Student: The target is phage shock protein A from Micrococcaceae: MDNYAKFLERLDAAIASLTKRRAVLMTAHDVVSSALKHNNSGLAQWAERKARLEESLRNGSMANGPRLKDLYDVSHKMESVFGGRAQRVAERLDTIRARMGDIDRSLQDLRMSKQKLTSSRKLAEERENLSRVVLGLAGTPDGSATATPDGGLREDLRAASEAVVLAEALLELKGD

The starting minibinder is: SKEEEKKEAESILNEAKETVESAIEELEALGETKKVAAVKEKGGAMIKEIEKAIEKGASVRQIARLVRELLRLVRIQVDS

This is the structural model for those sequences.
Amino acid sequence: MDNYAKFLERLDAAIASLTKRRAVLMTAHDVVSSALKHNNSGLAQWAERKARLEESLRNGSMANGPRLKDLYDVSHKMESVFGGRAQRVAERLDTIRARMGDIDRSLQDLRMSKQKLTSSRKLAEERENLSRVVLGLAGTPDGSATATPDGGLREDLRAASEAVVLAEALLELKGD
Amino acid sequence: SKEEEKKEAESILNEAKETVESAIEELEALGETKKVAAVKEKGGAMIKEIEKAIEKGASVRQIARLVRELLRLVRIQVDS
């Protein structure tokens, strides 16, 4: 039936588009996660250097007091630099994870709608075959015009939502 | 789209550039002048090659692989 074919194509296109976008985001996730590990390692190392310099200053190193204070000030600054960068990178990672979560929810909805539409198509084919045996050939309704998703994550998620809504509307028309 | 994938590849590269800059600052604070020069020279060359690959349309996966190699090179200098 033309209605089923067009809606199944829209669902498949949305699944393919979101799957590709998820793969791109997972790749970005891995890079940003590596950067977070680097900044956290730097933070830990400078925090330890700062602690050792505090101990050396407390023990009254005579010949190197001013030099040790300068090194302490550098270690304190570097600790702050890595801490700030780690925080910014962690926020970026959280954003990537939130976008992947949105995609996963949309993919779950799309897959469920595809399963429902495929089952409804199979039942409609069974009803049509039975009708041909008893009453002869009956006409079928046609589908509406198609639209393709636009680019961008937000547009892909919107297109996926539209595809789900249209599939559910078709299922309601076919007798729930 | 191709353009959105290119923007993601550029974002990954920019994250790596910030990490390289952090490593240079750390090596400078440690007085590792020779390592600073090595990171600037080799890191700069790799960054230019990655930028060229992005312009030629390399996939995000290809760019991420190159970026990981850049980050590995930088980590070796910092950790050695």

Tutor: The structures and binding effects discussed here are all predictions, and none is a measurement.

Student: E21, in the binder's first helix, only grazes target R85. Would E21M be expected to raise or lower predicted binding?

Tutor: Lower it, most likely, and sharply. The mutant has no reliable modelled placement. Losing a negative charge near an arginine may matter, but so faint a contact hardly explains the drop.

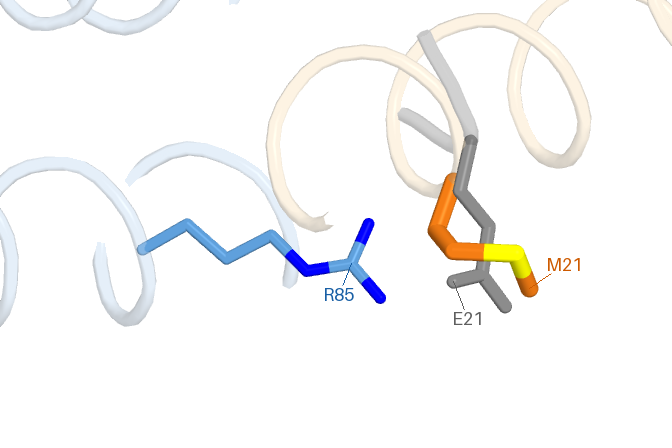
E21M beside target R85, with the old side chain gray, the new one orange and target residues blue. Each close-up shows one of several predicted models, with close polar atoms joined by dashes; a bond that most other predictions lack is treated as absent in the text.

Student: Binder E26 hydrogen-bonds to target W46, rests against W46 and F82, and forms a salt bridge with R49. Would E26K be expected to lose grip?

Tutor: Yes, its predicted grip loosens greatly, and no convincing complex emerges. Lysine cannot accept a hydrogen bond and may repel R49.

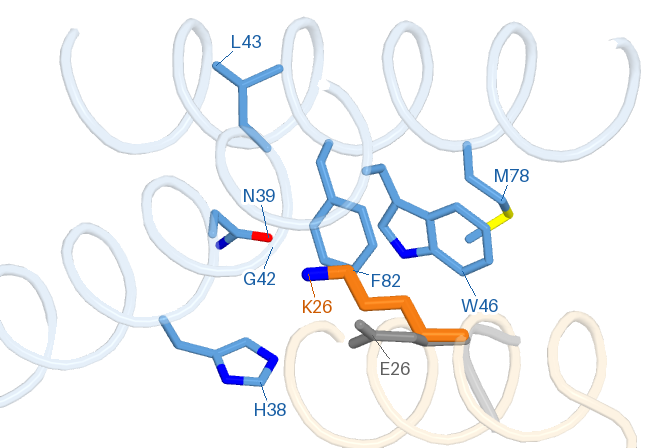
E26K laid onto the earlier pose, near target W46, M78 and F82.

Student: Binder I12 lies against target A28 and V31. Does I12L make the modelled association less stable?

Tutor: No, it is predicted to become far more stable. Leucine keeps those neighbours, while binder E18 and E25 gain salt bridges to target R85 and K77, respectively. Its different branching may seat the helix better. This mutant becomes the template, the best design so far, on which further replacements are made.

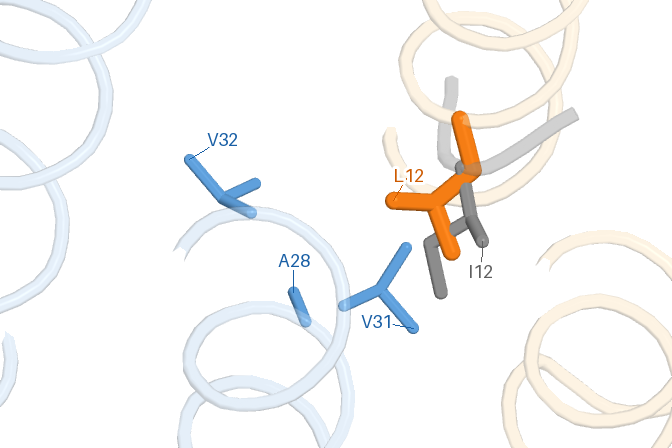
I12L with target A28, V31 and V32.

Student: In this template, binder E26 also touches target M78. If we swap in E26A, is the binder predicted to hold on any differently?

Tutor: Yes, it is predicted to lose much of its hold, with no dependable pose. Alanine adds no positive charge, so glutamate's own bonding and reach probably matter.

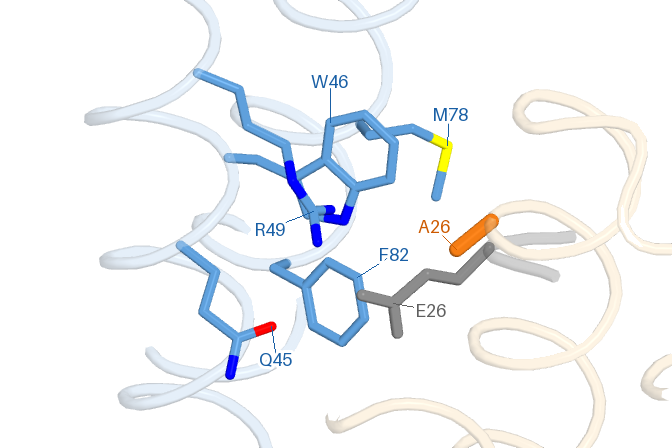
E26A with target W46, R49, M78 and F82.

Student: Binder K7 has no lasting contact with the target. What consequence does K7E have?

Tutor: Essentially none for predicted binding. Glutamate makes no lasting contact either, which probably explains why the charge reversal is tolerated. The template keeps K7.

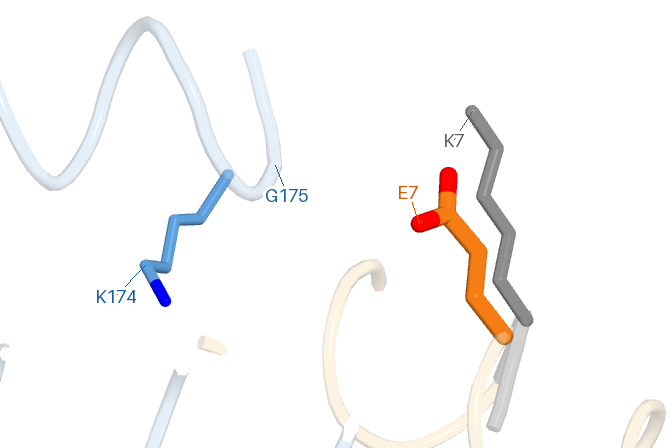
K7E with target K174 and G175.

Student: Binder A29 nestles against target W46 and M78. Would you expect A29L to loosen the hold?

Tutor: Yes, the modelled hold loosens greatly. Leucine touches M78 but loses W46, suggesting too little room for a larger side chain.

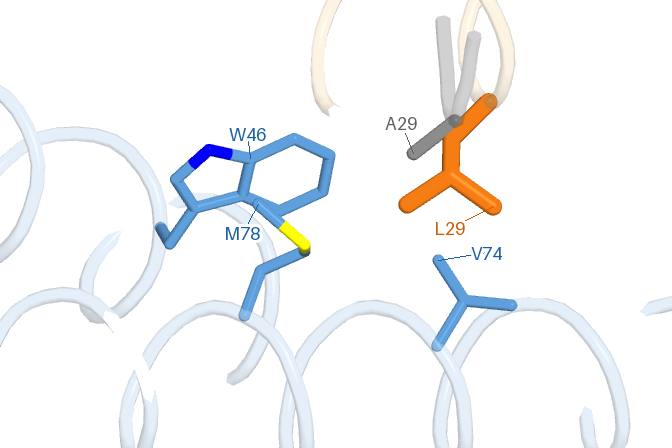
A29L with target W46, V74 and M78.

Student: Binder E8 leans on target V24 and A28 and pairs with R92. Relative to the template, would E8R raise or lower predicted binding?

Tutor: Lower it steeply, most likely. Arginine retains only V24, and contacts farther along the helix disappear, including binder E25's bridge to target K77. A long, positive side chain probably sits poorly near target R92.

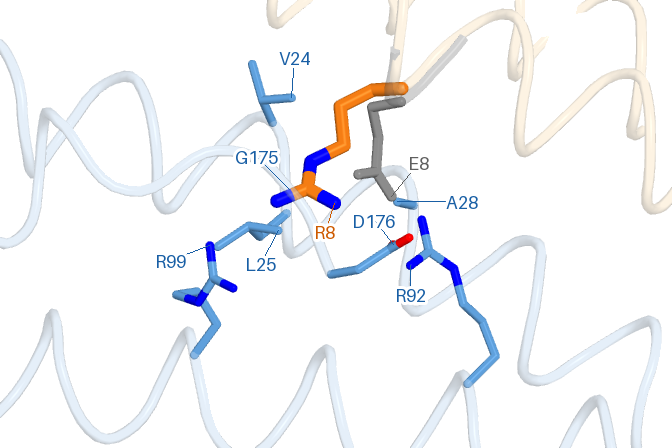
E8R with target V24, A28 and R92.

Student: Binder L30 touches target W46. If L30V were made, would it be expected to lose grip?

Tutor: Yes, its predicted grip loosens. Valine still meets W46, though binder E18 no longer rests against target R85. The shorter side chain may cover the tryptophan less well, and valine is also less comfortable in a helix.

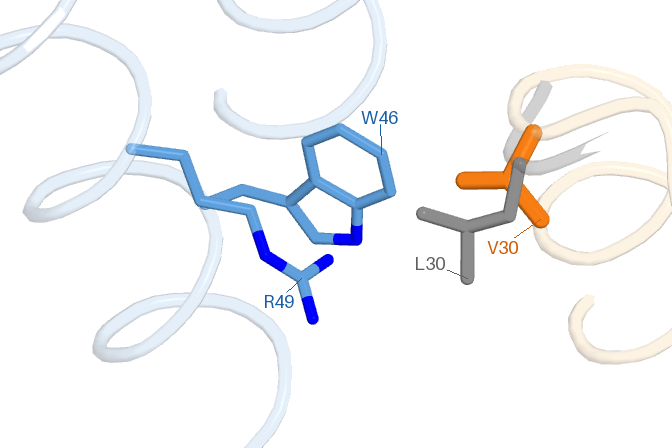
L30V with target W46 and R49.

Student: Back at binder E8, beside target V24, A28 and R92, does E8F make the computed association less stable?

Tutor: Yes, much less stable in the prediction. The binder shifts, putting phenylalanine against target W46, L71 and V74, and the bridges from binder E18 and E25 vanish. The ring may be too bulky for the original site.

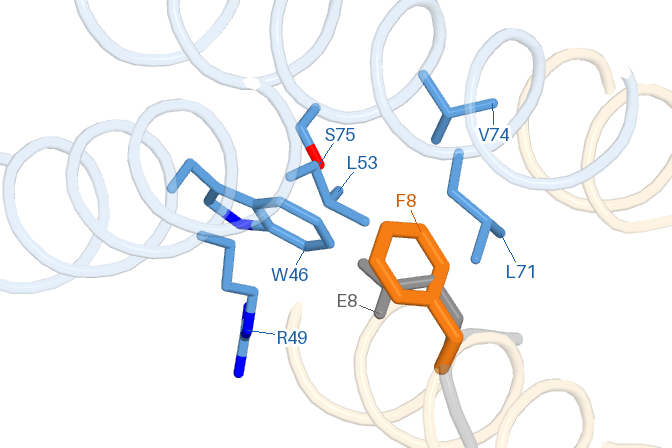
E8F with the old binder laid onto the new pose, near target W46, L71 and V74.

Student: Binder K7 has no stable partner, E15 touches target A35 and pairs with R85, and A64, in the third helix, brushes target T27 and V31. With K7R, E15K and A64S together, is the binder expected to hold on differently?

Tutor: Yes, the computed hold is far weaker, and the placement becomes uncertain. Lysine facing target R85 is a plausible cause, but this mutant cannot separate the replacements.

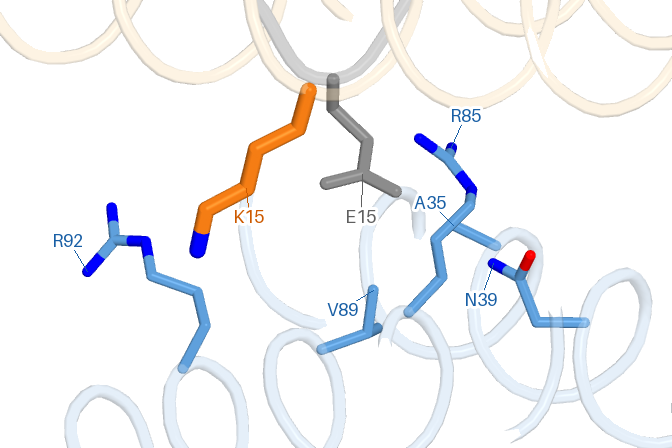
E15K laid onto the earlier pose, near target A35, R85 and R92.

Student: Binder E18 meets target R85 through packing, a salt bridge and a backbone hydrogen bond. What consequence does E18K have?

Tutor: Predicted binding becomes much weaker, without a trustworthy pose. The likely trouble is a positive charge introduced near target R85 and R88.

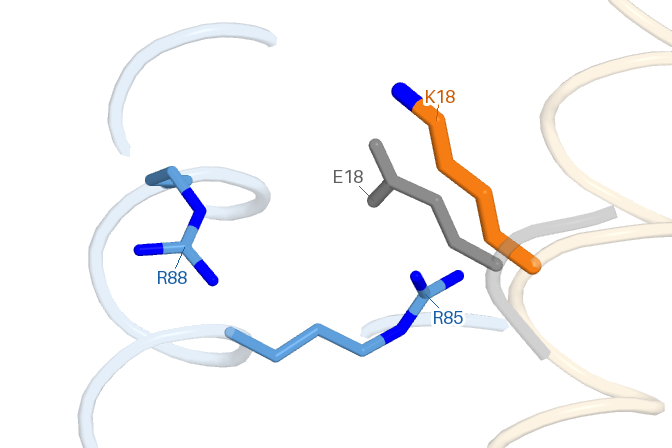
E18K with target R85 and R88.

Student: Would you expect E15R alone, at the binder position touching target A35 and R85, to loosen the hold?

Tutor: Yes, greatly, according to the prediction, and no clear docking arrangement remains. As with lysine here, repulsion from the target's arginines is a reasonable inference.

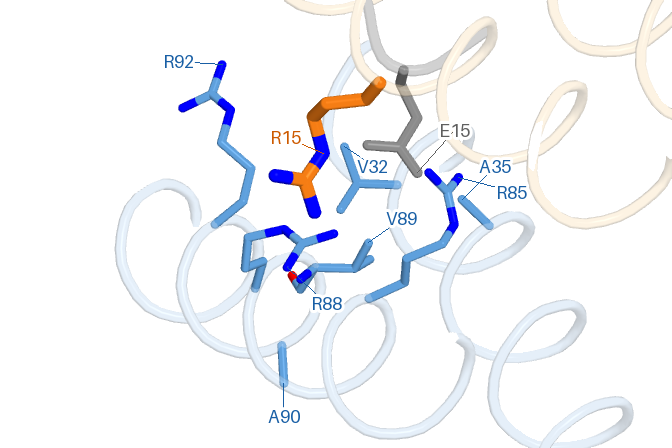
E15R laid onto the earlier pose, near target A35, R85 and R92.

Student: Binder L71, in the third helix, just skims target V31, S34 and A35. Would L71F raise or lower predicted binding?

Tutor: Raise it, most likely. Phenylalanine sits firmly against those residues, probably filling space that leucine leaves open. The salt bridges also rearrange: binder E21 and E25 now pair with target R85, while E18 lets go of it and E25 leaves target K77. This mutant becomes the template.

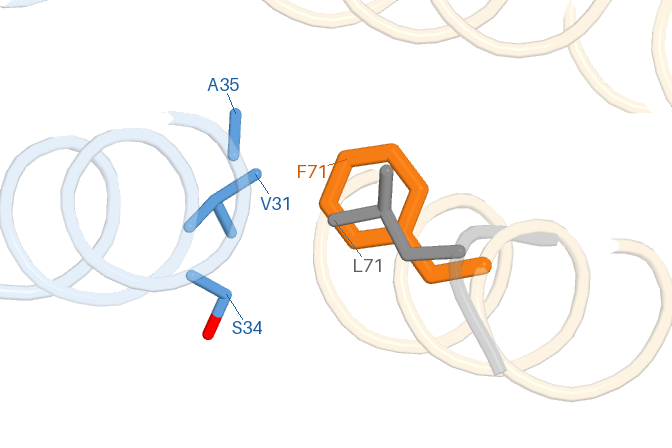
L71F with target V31, S34 and A35.

Student: Binder S1, in the terminal loop, has no regular contact, while E5 touches target V24 and L30 touches target W46. Would a mutant with S1W, E5L and L30K be expected to lose grip?

Tutor: Yes, its predicted grip loosens. The tryptophan reaches target R21, and the leucine keeps V24. The lysine still touches W46 but lies close to positively charged R49. That repulsion may contribute, though the effects are not isolated.

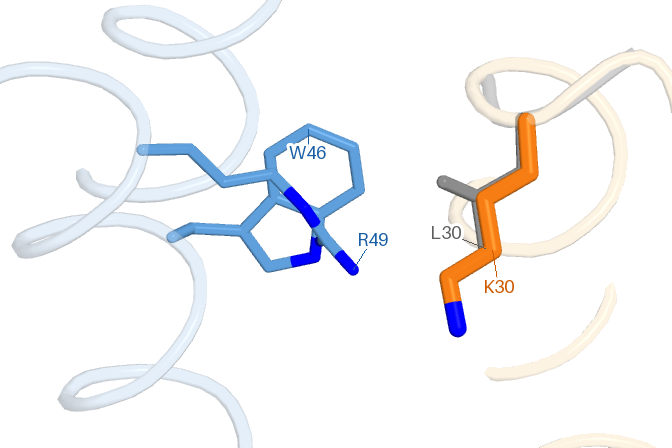
L30K with target W46 and R49.

Student: Binder E26 now hydrogen-bonds to target W46 and rests against W46 and F82. Does E26M make the modelled association less stable?

Tutor: Yes, predicted stability falls steeply. Methionine preserves the packing but loses the hydrogen bond, and the bridges from binder E8 and E21 disappear too. Together with the lysine and alanine results, this suggests the carboxylate is important.

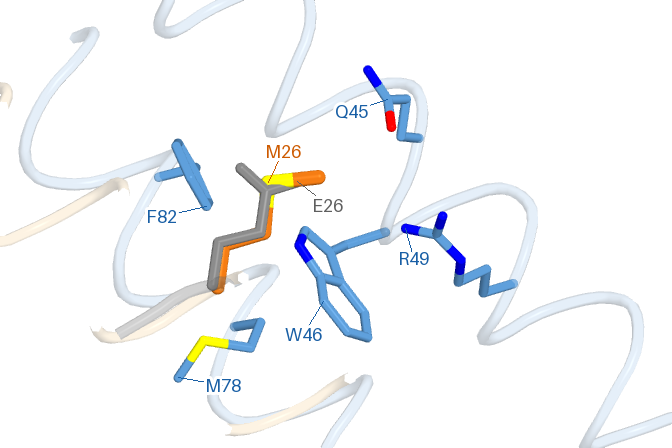
E26M with target W46, R49 and F82.

Student: Binder E18 now pairs with target R88. If we swap in E18S, is the binder expected to hold on differently?

Tutor: Not really; the predicted hold is much as before. Serine only brushes target R85 and binder E21 loses its bridge, but binder E4 and E25 gain contact with target K174 and M78, respectively. This position seems to tolerate losing its charge better than reversing it, although E18K comes from an earlier template. E18 stays.

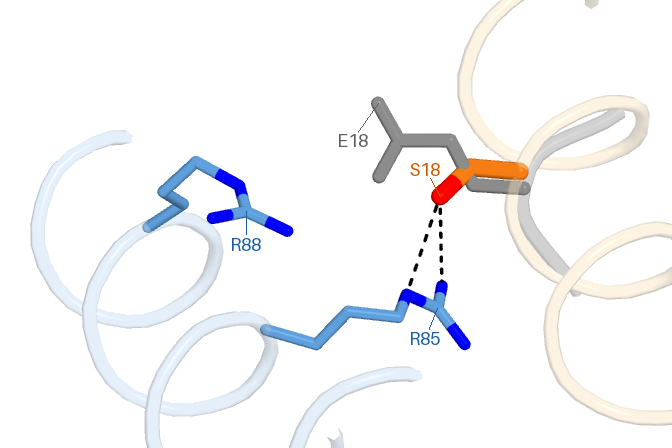
E18S with target R85 and R88.

Student: Binder E8 meets target V24, A28 and R92, E15 pairs with target R88 and R92, and E26 engages target W46 and F82. What consequence do E8D, E15D and E26D have together?

Tutor: Predicted binding becomes far weaker, with no settled pose. The charges are unchanged, so aspartate's shorter reach or poorer helix formation may be responsible. No single replacement can be blamed.

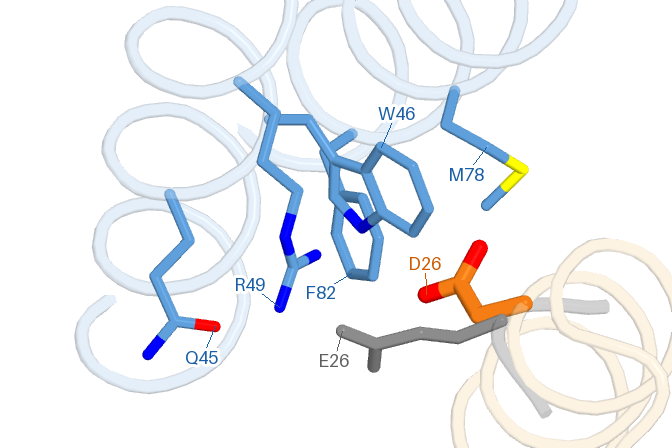
E26D laid onto the earlier pose, near target W46, R49 and F82.

Student: Binder E8 still meets target V24, A28 and R92, T19 has no persistent contact, and E25 pairs with target R85. Would you expect E8I, T19Q and E25L together to loosen the hold?

Tutor: No, they tighten the predicted hold. Isoleucine lightly contacts target V24, L25 and A28, glutamine brushes target A35, H38 and N39, and leucine settles against target M78. Binder E15 gains contact with target V32, S22 with F82, and E18 with R92, while binder S11 loses its hydrogen bonds to R92. Added nonpolar contact may outweigh the lost salt bridges, but the credit belongs to the combination, which becomes the template.

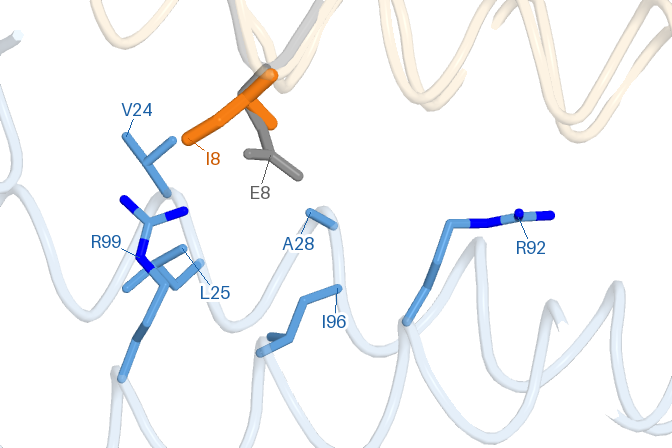
E8I with target V24, L25, A28 and R92.

Student: Which design is best overall?

Tutor: That last mutant, carrying E8I, I12L, T19Q, E25L and L71F. It has a confidently modelled interface and is predicted to bind far better than the starting design.

Its sequence is: SKEEEKKIAESLLNEAKEQVESAILELEALGETKKVAAVKEKGGAMIKEIEKAIEKGASVRQIARLVRELFRLVRIQVDS

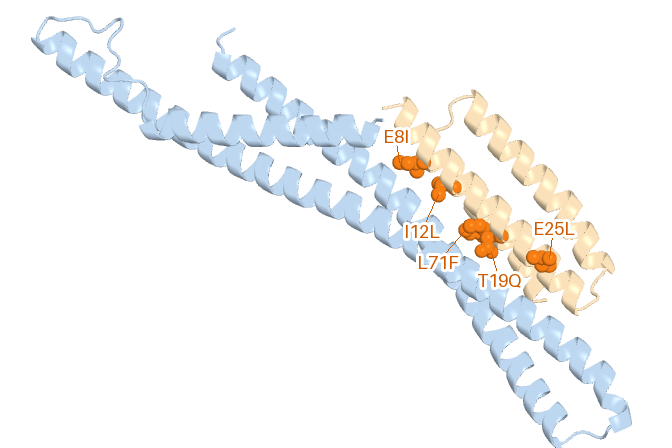
The final complex, with the target pale blue, the binder pale orange and side chains that differ from the start as orange spheres.

Student: So what does this target want from a binder?

Tutor: The predictions favor well-fitted nonpolar side chains along the target helix carrying A28, V31 and A35, especially binder L12 and F71. Around target W46, M78 and F82, they favor binder E26 for its hydrogen bond, a small A29 and leucine at 30. Binder I8, Q19 and L25 are favored as a set.

Near target R85 and R92, the predictions favor glutamates at binder positions 15 and 21, with glutamate or serine at 18. They disfavor positive charge at binder positions 8, 15, 18 and 26, a bulky ring at 8, leucine at 29, and shortening the glutamates at 8, 15 and 26 all at once.